The target is an ATP-binding cassette domain-containing protein from Staphylococcus: MRLEDFSISINDLCIYNQANFEIKNNENILLTGPNGSGKSLLINLIRQKIKPDQGFIHITPSLKIGYFDQQNNNLTYRETPLNTLLALEGMTRSQAQTILAAFGFDQDKIIEPVAYLSMGEKSKLQFVLLFFSNPNLLILDEPTNYFDITTQDLIMDMIHSFSGQVLIVTHDQYLQSRFTATHWEVSNKQLHNLTLNQYRKTNTVDTLKLLDDYKTIDESGHFETEN
The starting binder is a nanobody, numbered like the target by simple position along the chain shown: QVQLQESGGGLVQAGGSLRLSCAASGSISSYNSMGWYRQAPGKEREFVATISSGGTALYADSVKGRFTISRDNAKNTVYLQMNSLKPEDTAVYYCAVFKPVRSRRGGYKLYWGQGTQVTVSS

Here is the predicted structure of the unmutated complex.
Amino acid sequence: MRLEDFSISINDLCIYNQANFEIKNNENILLTGPNGSGKSLLINLIRQKIKPDQGFIHITPSLKIGYFDQQNNNLTYRETPLNTLLALEGMTRSQAQTILAAFGFDQDKIIEPVAYLSMGEKSKLQFVLLFFSNPNLLILDEPTNYFDITTQDLIMDMIHSFSGQVLIVTHDQYLQSRFTATHWEVSNKQLHNLTLNQYRKTNTVDTLKLLDDYKTIDESGHFETEN
Amino acid sequence: QVQLQESGGGLVQAGGSLRLSCAASGSISSYNSMGWYRQAPGKEREFVATISSGGTALYADSVKGRFTISRDNAKNTVYLQMNSLKPEDTAVYYCAVFKPVRSRRGGYKLYWGQGTQVTVSS
């Protein structure tokens, strides 16, 4: 996807001025910037919830976004965790129970209304719901605020096995250190590719050729699709 | 690659007890869930119990209160204590490890052992 020379103002305040952003094929994104700089506005542009005042958005019609938000708006609070997963296409009871146990849901919690879950438990359930909903882009907005290290490690293993692309907004340095991605920063009404900028500063030889290959250099391991 | 070795199956009278063990080796991490599934002749393989690396357990309704799952993370070993066994518990019991896998649909894989037979006579 690509956002080209786009500008947008909110209540007459310019947020982006002829900015550029892209997600290349097989590329994950780490998005950073100050609170109120326009990270949520960029996410809403990508989700096509809003249109830019100027410029172009180039998004394929086949794009299916899973959007994780901090307020768990994807959850139906009167439902149970078990029924939340059973509503997914092709989800069996055995699969739902296996997944819920992996995220620390015990026997009593899987049958209680989502409304009674802690914020951390709601966030775990939202991630699981989105991951198994068959998206080709996951957008994770501050996903670790309520997760312990063990849960963060499981989430990162699942992200590494995900065949689609992931955009993460996080201040969590542990998560950033585990997430191989192109780093984009929002500042000064612009979007900056810090990965590309840092690479250009440290290398003088065929920078464009190296950038074409960089995303997948450290991806390794054999993976298999489960029945 | 994960290798799983079950043990502890056998023949037991109804109301009796058995303890199953499964040792995992190979490409396993402490955050993988481990568990037990079973298959009776002519039936589909069904969930019995699972335990997370943090020790959170889930049970099928048919075994809740009779079976207890536990794990030793240092040995990568999962145990199933089966009490008050019934003839309907007769099946091949399979050890499993939950591992997320790369998939366009956000899949996971259960790695299976070869199974151990449990037979409960009346």
């Amino acid at each position: 996807m690509r956002l080209e020379d786009f500008s947008i103002s909110i209540n007459d305040l310019c947020i982006y001025n002829q900015a550029n952003f892209e997600i290349k094929n097989n590329e994950n994104i780490l998005l950073t910037g100050p609170n109120g700089s326009g990270k949520s506005l960029l996410i809403n542009l990508i989700r096509q919830k809003i249109k830019p005042d100027q410029g172009f958005i180039h998004i394929t019609p086949s794009l299916k976004i899973g959007y994780f938000d901090q307020q768990n708006n994807n959850l139906t609070y009167r439902e149970t965790p078990l029924n939340t997963l059973l509503a997914l296409e092709g989800m069996t009871r055995s699969q739902a129970q296996t997944i819920l146990a992996a995220f620390g849901f015990d026997q009593d919690k899987i049958i209680e209304p989502v409304a009674y879950l802690s914020m951390g438990e709601k966030s775990k359930l939202q991630f699981v719901l989105l991951f198994f909903s068959n998206p080709n882009l996951l957008i994770l907005d501050e996903p670790t605020n309520y997760f312990d290290i063990t849960t963060q490690d499981l989430i990162m293993d699942m992200i590494h096995s995900f065949s689609g692309q992931v955009l993460i907004v996080t201040h969590d340095q542990y998560l950033q250190s585990r997430f191989t991605a192109t780093h984009w920063e929002v500042s000064n009404k612009q979007l900056h590719n810090l990965t590309l900028n840092q690479y250009r500063k440290t290398n003088t030889v065929d920078t464009l050729k190296l950038l074409d290959d960089y995303k997948t250099i450290d991806e390794s391991g054999h993976f298999e699709t489960e029945n | 690659q994960v290798q799983l070795q079950e043990s502890g199956g056998g023949l037991v009278q109804a109301g009796g007890s058995l303890r199953l063990s499964c040792a995992a080796s190979g490409s396993i991490s402490s955050y993988n869930s481990m568990g037990w599934y079973r298959q009776a002749p002519g039936k589909e393989r069904e969930f019995v119990a699972t335990i997370s690396s943090g020790g959170t357990a889930l049970y099928a309704d048919s075994v809740k209160g009779r079976f207890t799952i536990s794990r030793d993370n240092a040995k990568n070993t999962v145990y199933l204590q089966m009490n008050s066994l019934k003839p309907e518990d007769t099946a091949v019991y399979y050890c499993a490890v939950f591992k997320p896998v790369r998939s366009r649909r956000g899949g996971y894989k259960l790695y299976w052992g070869q199974g151990t037979q449990v037979t409960v006579s009346s």

Every structure here is modelled and every effect on binding comes from a computed interface score, so nothing below has been tested in the laboratory.

## Ser33Tyr/Lys109Leu

Where does the Ser33Tyr/Lys109Leu candidate land relative to the parent, the best design so far? Far below it, by prediction, so the parent stays. Binder Ser33, in CDR1, rests against target Ala102, while Lys109, in CDR3, has no lasting partner on the target. The model cannot place the candidate with confidence, so its new contacts can't be read. Tyrosine is much bulkier than serine, and crowding beside Ala102 is a plausible cause, though the pair is only tested together.

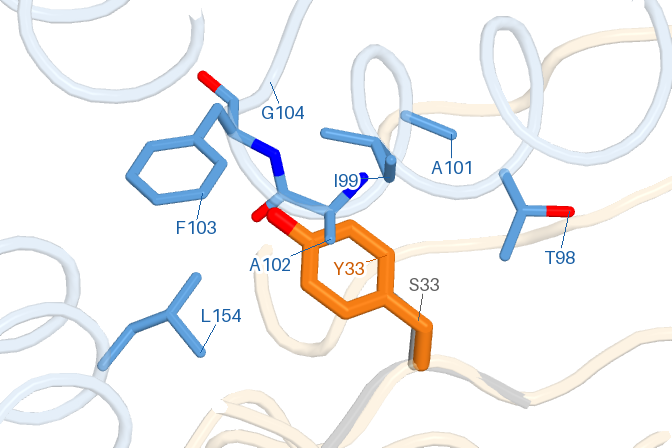
Ser33Tyr modelled on the parent's pose, near target Thr98, Ala102 and Leu154, with the old side chain gray, the new one orange and the target blue. Only one of the repeated predictions is pictured each time, with dashes for its possible hydrogen bonds; the discussion ignores those that don't recur across predictions.

## Thr56Trp/Pro100Lys

What do Thr56Trp and Pro100Lys do to the binder's affinity for the target? Predicted affinity falls sharply, and the parent is kept. In the parent, Thr56 of CDR2 sits against target Gly104 and Asp106, and Pro100 of CDR3 against target Leu154 and Met158. Neither new side chain gets a reliable position. One likely problem is Lys100, which brings a positive charge to two nonpolar residues, but Trp56 could be just as much to blame.

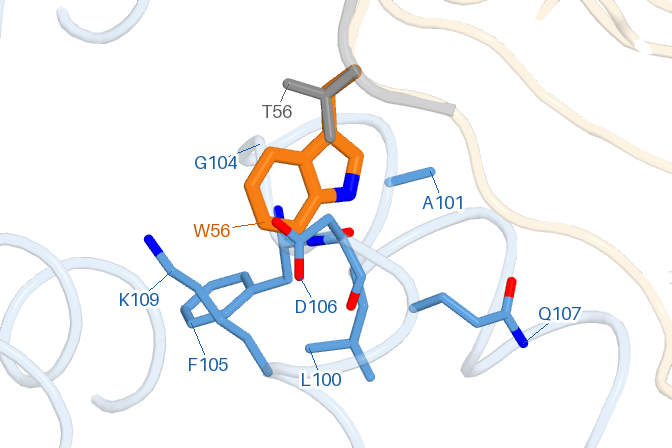
Thr56Trp modelled on the parent's pose, near target Ala101, Gly104, Asp106 and Gln107.

## Ser52Ala/Tyr108Arg

Do Ser52Ala and Tyr108Arg make the binder hold the target better? No, the model expects much worse binding, and neither is carried forward. Ser52, in CDR2, only grazes target Ala101 and Ala102. Tyr108, in CDR3, does more, lying against target Gln95, Ile99 and Phe132. The candidate's own pose is uncertain. Arginine swaps an aromatic ring for a charge beside Ile99 and Phe132, which probably suits that nonpolar pair poorly.

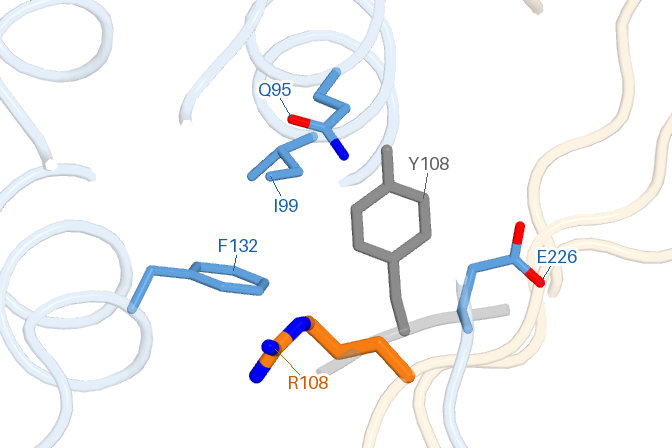
Tyr108Arg modelled on the parent's pose, near target Gln95, Ile99 and Phe132.

## Ser53Gly/Ser103Tyr

Where does Ser53Gly/Ser103Tyr land against the parent? About level with it, by prediction, so the parent stays. Ser53, in CDR2, has a faint contact with target Thr150, and glycine has none that lasts. Ser103, in CDR3, shares a backbone-to-backbone hydrogen bond with target Ser161; Tyr103 loses it and merely brushes that residue. Why does losing a hydrogen bond cost so little here? The contacts don't say.

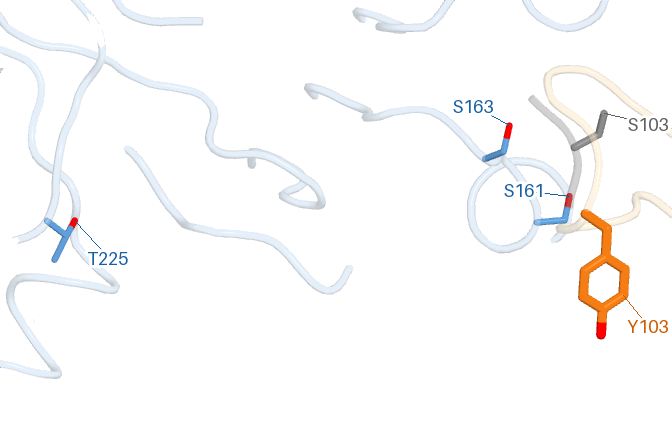
Ser103Tyr near target Ser161, Ser163 and Thr225.

## Arg102Leu/Lys109His

What happens to affinity with Arg102Leu and Lys109His, both in CDR3? No discernible change is predicted, and the parent is retained. Arg102 lies against target Ser161, whereas Leu102 turns to target Phe131 and Phe162, a sensible match of nonpolar with aromatic. Tyr108 also picks up a hydrogen bond to target Gln95. Position 109 has no steady contact as lysine or as histidine. The new contacts look attractive, yet the score does not reward them.

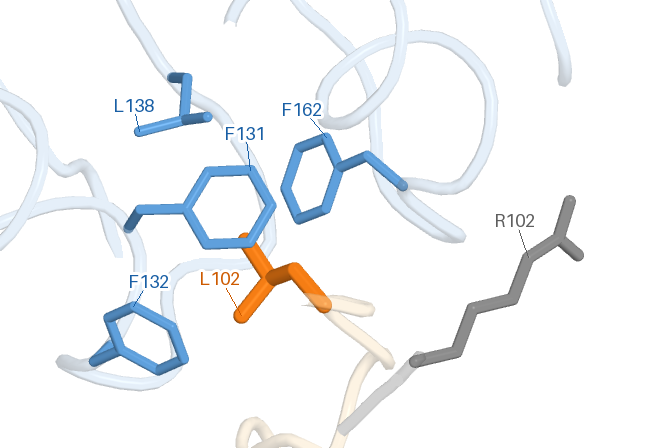
Arg102Leu near target Phe131, Phe132, Leu138 and Phe162.

## Ala57Thr/Leu58Ile

Do Ala57Thr and Leu58Ile, neighbors in CDR2, improve binding? Yes, predicted binding goes up, and both substitutions enter the new parent. Ile58 keeps every partner Leu58 has: target Gln97, Ala101, Asp106, Gln107 and Ile110. Thr57 still only skims Asp106 and Gln107. Elsewhere, binder Tyr37 settles on target Ser94, while binder Lys64 lets go of target Gln107. With so little changed, the contacts don't account for the gain, and it can't be assigned to either substitution.

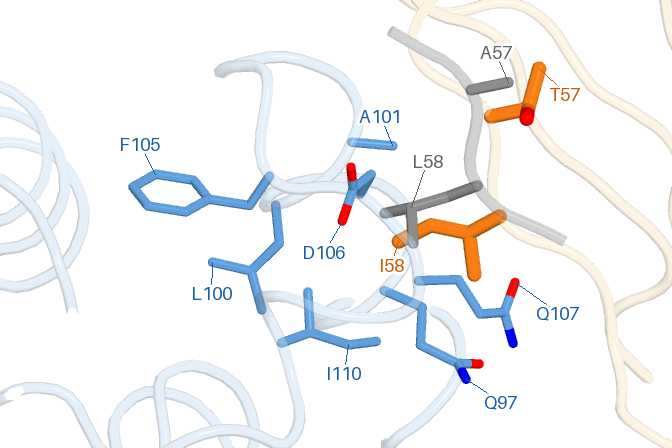
Leu58Ile and Ala57Thr near target Gln97, Ala101, Asp106, Gln107 and Ile110.

## Ser52Trp/Arg102Met/Arg105Lys/Tyr108Trp

Now four at once: where does Ser52Trp/Arg102Met/Arg105Lys/Tyr108Trp land? Below the parent, by prediction, which therefore stands. Before the change, Ser52 lightly touches target Ala101 and Ala102, Arg102 lies on target Ser161, and Arg105 brushes target Asn134 and Ser163. Tyr108 hydrogen-bonds to target Gln95 and packs there and on Phe132. None of the replacements can be placed reliably. Trp52 is a very large side chain for a spot that had a small one, so a clash is possible, but four substitutions share the result.

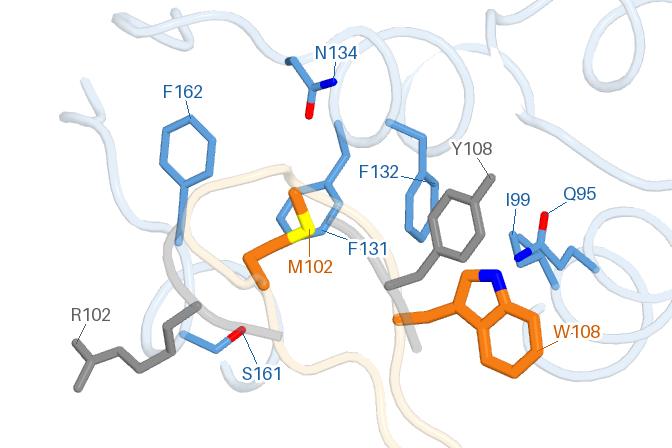
Tyr108Trp and Arg102Met near target Gln95, Phe131, Phe132 and Ser161.

## Ser52Pro/Ser103Gln

How do Ser52Pro and Ser103Gln affect affinity? A large drop is predicted, and the parent stays. Ser52 has only its light touch on target Ala101 and Ala102. Ser103 is more engaged in this parent, hydrogen-bonding through its backbone to target Ser163. The model has no trustworthy pose for the candidate. Proline is rigid and may disturb the CDR2 loop, though Gln103 could equally be the cause.

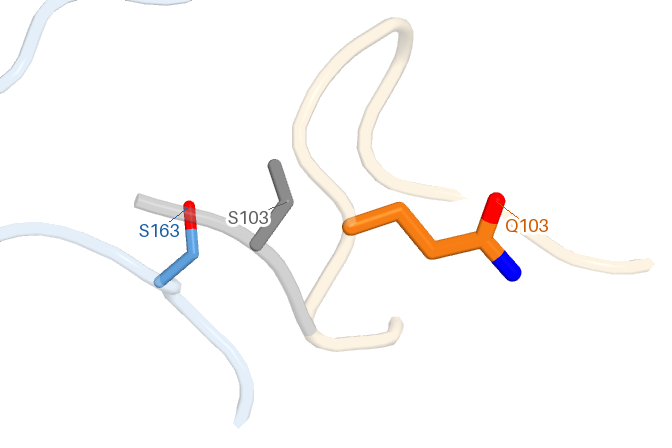
Ser103Gln near target Ser163.

## Val101Gly/Tyr108Leu

Does the binder do better with Val101Gly and Tyr108Leu, both in CDR3? Yes, stronger binding is predicted, and both are carried forward. Val101 only grazes target Ser161, while Gly101 makes a hydrogen bond to it through its backbone. Leu108 gives up tyrosine's hydrogen bond to target Gln95 and its packing on Phe132, but rests on Gln95, Thr98 and Ile99. Tyr37 loses its contact with target Ser94. A nonpolar leucine beside Ile99 is a reasonable fit, though the two substitutions are never separated.

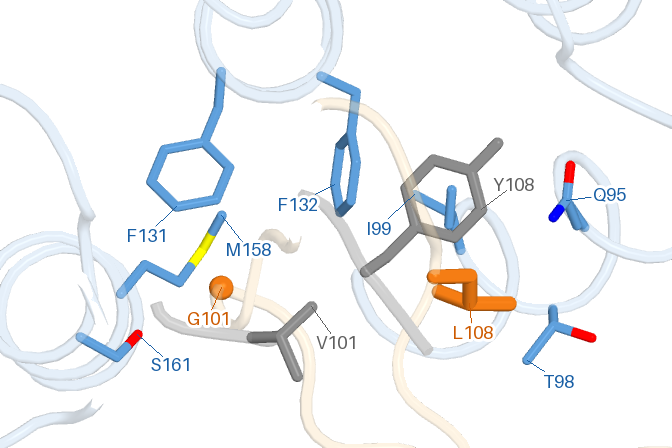
Tyr108Leu and Val101Gly near target Gln95, Thr98, Ile99, Phe132 and Ser161.

## Ser33Arg/Phe98Asn/Ser103Gly/Leu108Val

Where does Ser33Arg/Phe98Asn/Ser103Gly/Leu108Val come out? Far below the parent, by prediction, so nothing is adopted. In the parent, Ser33 touches target Ala102 lightly, Phe98 of CDR3 packs on target Thr98 and Ala102, Ser103 skims target Ser163, and Leu108 holds Gln95, Thr98 and Ile99. The candidate's contacts are too uncertain to describe. Asn98 replaces a large aromatic ring with a small polar group, a likely loss of packing, but three other substitutions are in play.

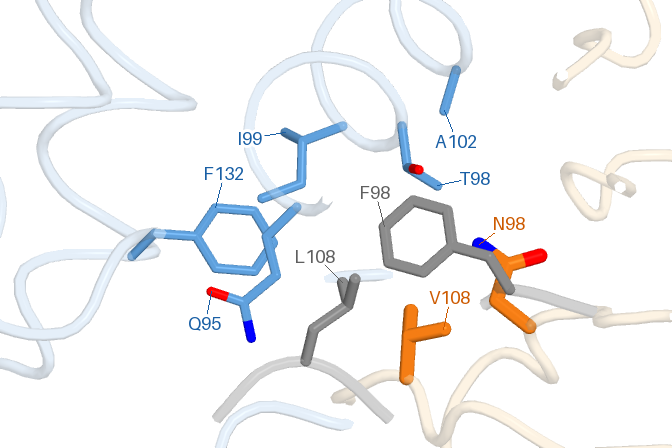
Leu108Val and Phe98Asn modelled on the parent's pose, near target Gln95, Thr98, Ile99 and Ala102.

## Gly101Pro/Ser103Glu

What do Gly101Pro and Ser103Glu do to affinity? It is predicted to fall a long way, and the parent is kept. This time the new pose can be read, and it has shifted. Pro101 has no steady contact where Gly101 made its backbone hydrogen bond to target Ser161. Glu103 grazes Ser161 instead of Ser163, and Leu108 loses target Gln95 and Ile99. Proline lacks glycine's flexibility, which may be what upsets the loop.

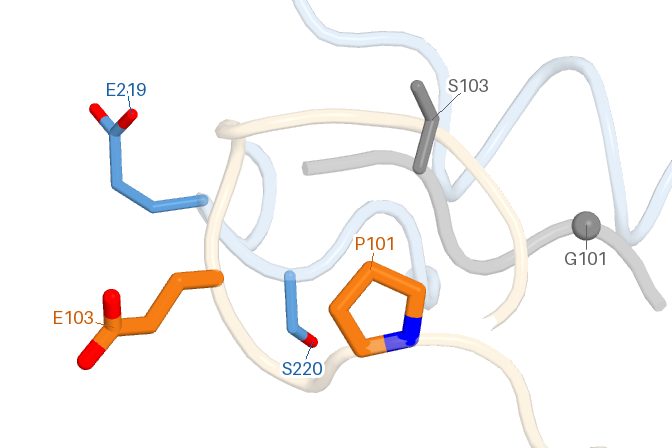
Gly101Pro and Ser103Glu near target Glu219 and Ser220.

## Pro100Leu/Arg102Phe

Do Pro100Leu and Arg102Phe help the binder hold on? Yes, the prediction improves, and both join the parent. Pro100 barely meets target Leu154 and Met158 in this parent; Leu100 packs firmly on both and on target Phe103, nonpolar against nonpolar. Arg102 has slight contacts with target Phe131, Ser161 and His222, and Phe102 has none that lasts. Tyr37 regains target Ser94, while Gly101 loses its hydrogen bond to Ser161. Leu100 has the more visible new contacts, but that does not prove it earns the gain.

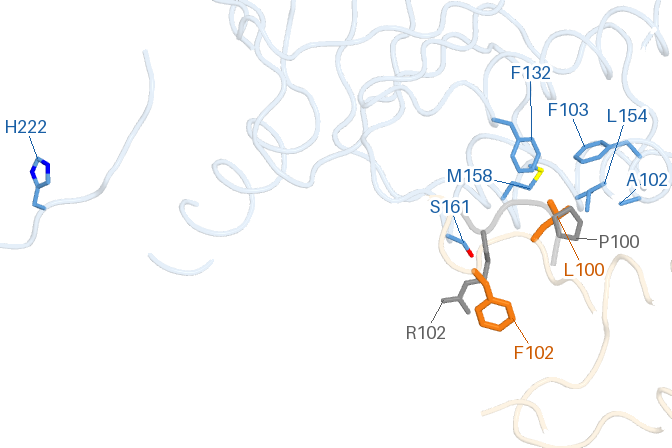
Pro100Leu and Arg102Phe near target Phe103, Leu154, Met158, Ser161 and His222.

## Thr50His/Leu100Ile/Gly101Tyr/Arg104Asn

Where does Thr50His/Leu100Ile/Gly101Tyr/Arg104Asn land? Well below the parent, by prediction, and the parent remains. Thr50, in CDR2, touches target Gln97, Thr98 and Ala101 lightly. Leu100 has its packing on Phe103, Leu154 and Met158, Gly101 sits near Ser161, and Arg104 brushes Phe131 and Asn134. No dependable pose emerges for the candidate. Tyr101 puts a big ring where there was no side chain at all, a plausible source of crowding, but not an isolated one.

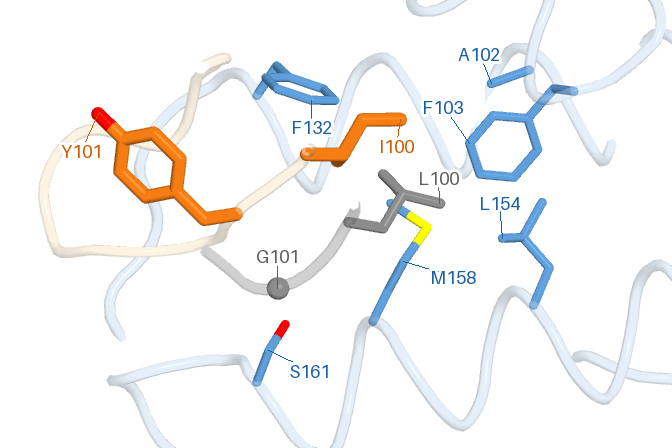
Leu100Ile and Gly101Tyr near target Phe103, Leu154, Met158 and Ser161.

## Tyr31Leu/Ser33Pro/Ser52Ala/Ser53Gly

How does affinity respond to Tyr31Leu, Ser33Pro, Ser52Ala and Ser53Gly, two substitutions in CDR1 and two in CDR2? It is predicted to rise, and all four are carried forward. Tyr31 has no steady contact in this parent; Leu31 packs on target Asp153, Leu154 and Asp157. Pro33 rests on target Thr98, and Ala52 on target Ala101, where the serines only grazed. Gly53 stays out of contact. Thr50 gains a hydrogen bond to Thr98, and Ser103 one to Ser161, backbone to backbone, while Phe47 drops target Gln97. Small nonpolar side chains plausibly suit this close surface, though the four are untested apart.

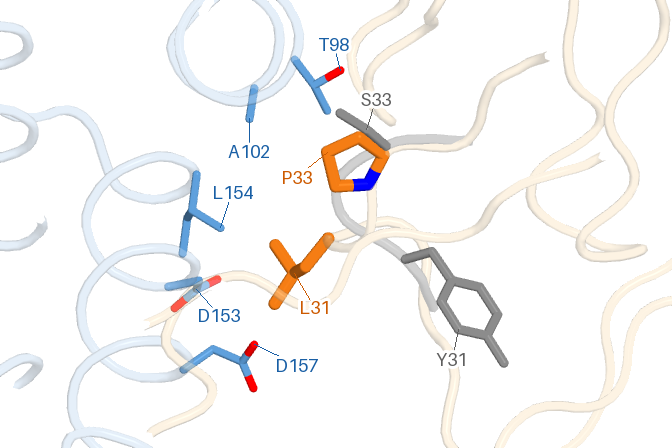
Tyr31Leu and Ser33Pro near target Thr98, Ala102, Asp153, Leu154 and Asp157.

## What the target wants

This last parent is the best design overall, predicted to be far better than the start: QVQLQESGGGLVQAGGSLRLSCAASGSISSLNPMGWYRQAPGKEREFVATIAGGGTTIYADSVKGRFTISRDNAKNTVYLQMNSLKPEDTAVYYCAVFKLGFSRRGGLKLYWGQGTQVTVSS

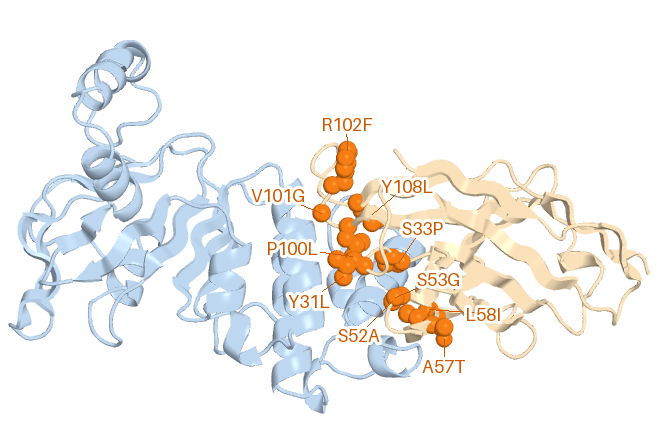
The whole final complex, with the target pale blue, the binder pale orange and the changed side chains as orange spheres.

So what do the predictions favor? In CDR3, a nonpolar side chain at 100 and 108: leucine serves at both, against target Met158 and against Gln95 and Ile99. Charge at either spot appears only in candidates that fall far behind. Phe98 is worth keeping for its packing on Thr98. Glycine looks best at 101, since proline and tyrosine there both come with large losses. Ser103 bonds well with Ser161, yet tyrosine is tolerated there, so its importance is unsettled.

In CDR2, Ile58 covers a broad patch from Gln97 to Ile110, and leucine reaches the same residues. Thr50 and Thr56 are best left alone. Positions 33 and 52 seem to want something small: proline at 33 and alanine at 52 sit in the best design, while bulkier choices, and proline at 52, turn up only in losing candidates. In CDR1, Leu31 gives a nonpolar contact with Leu154. Positions 102 and 109 make no steady contact in the final model and look like poor places to seek gains. Most of these substitutions were tried in company, so each lesson is a lead to test singly.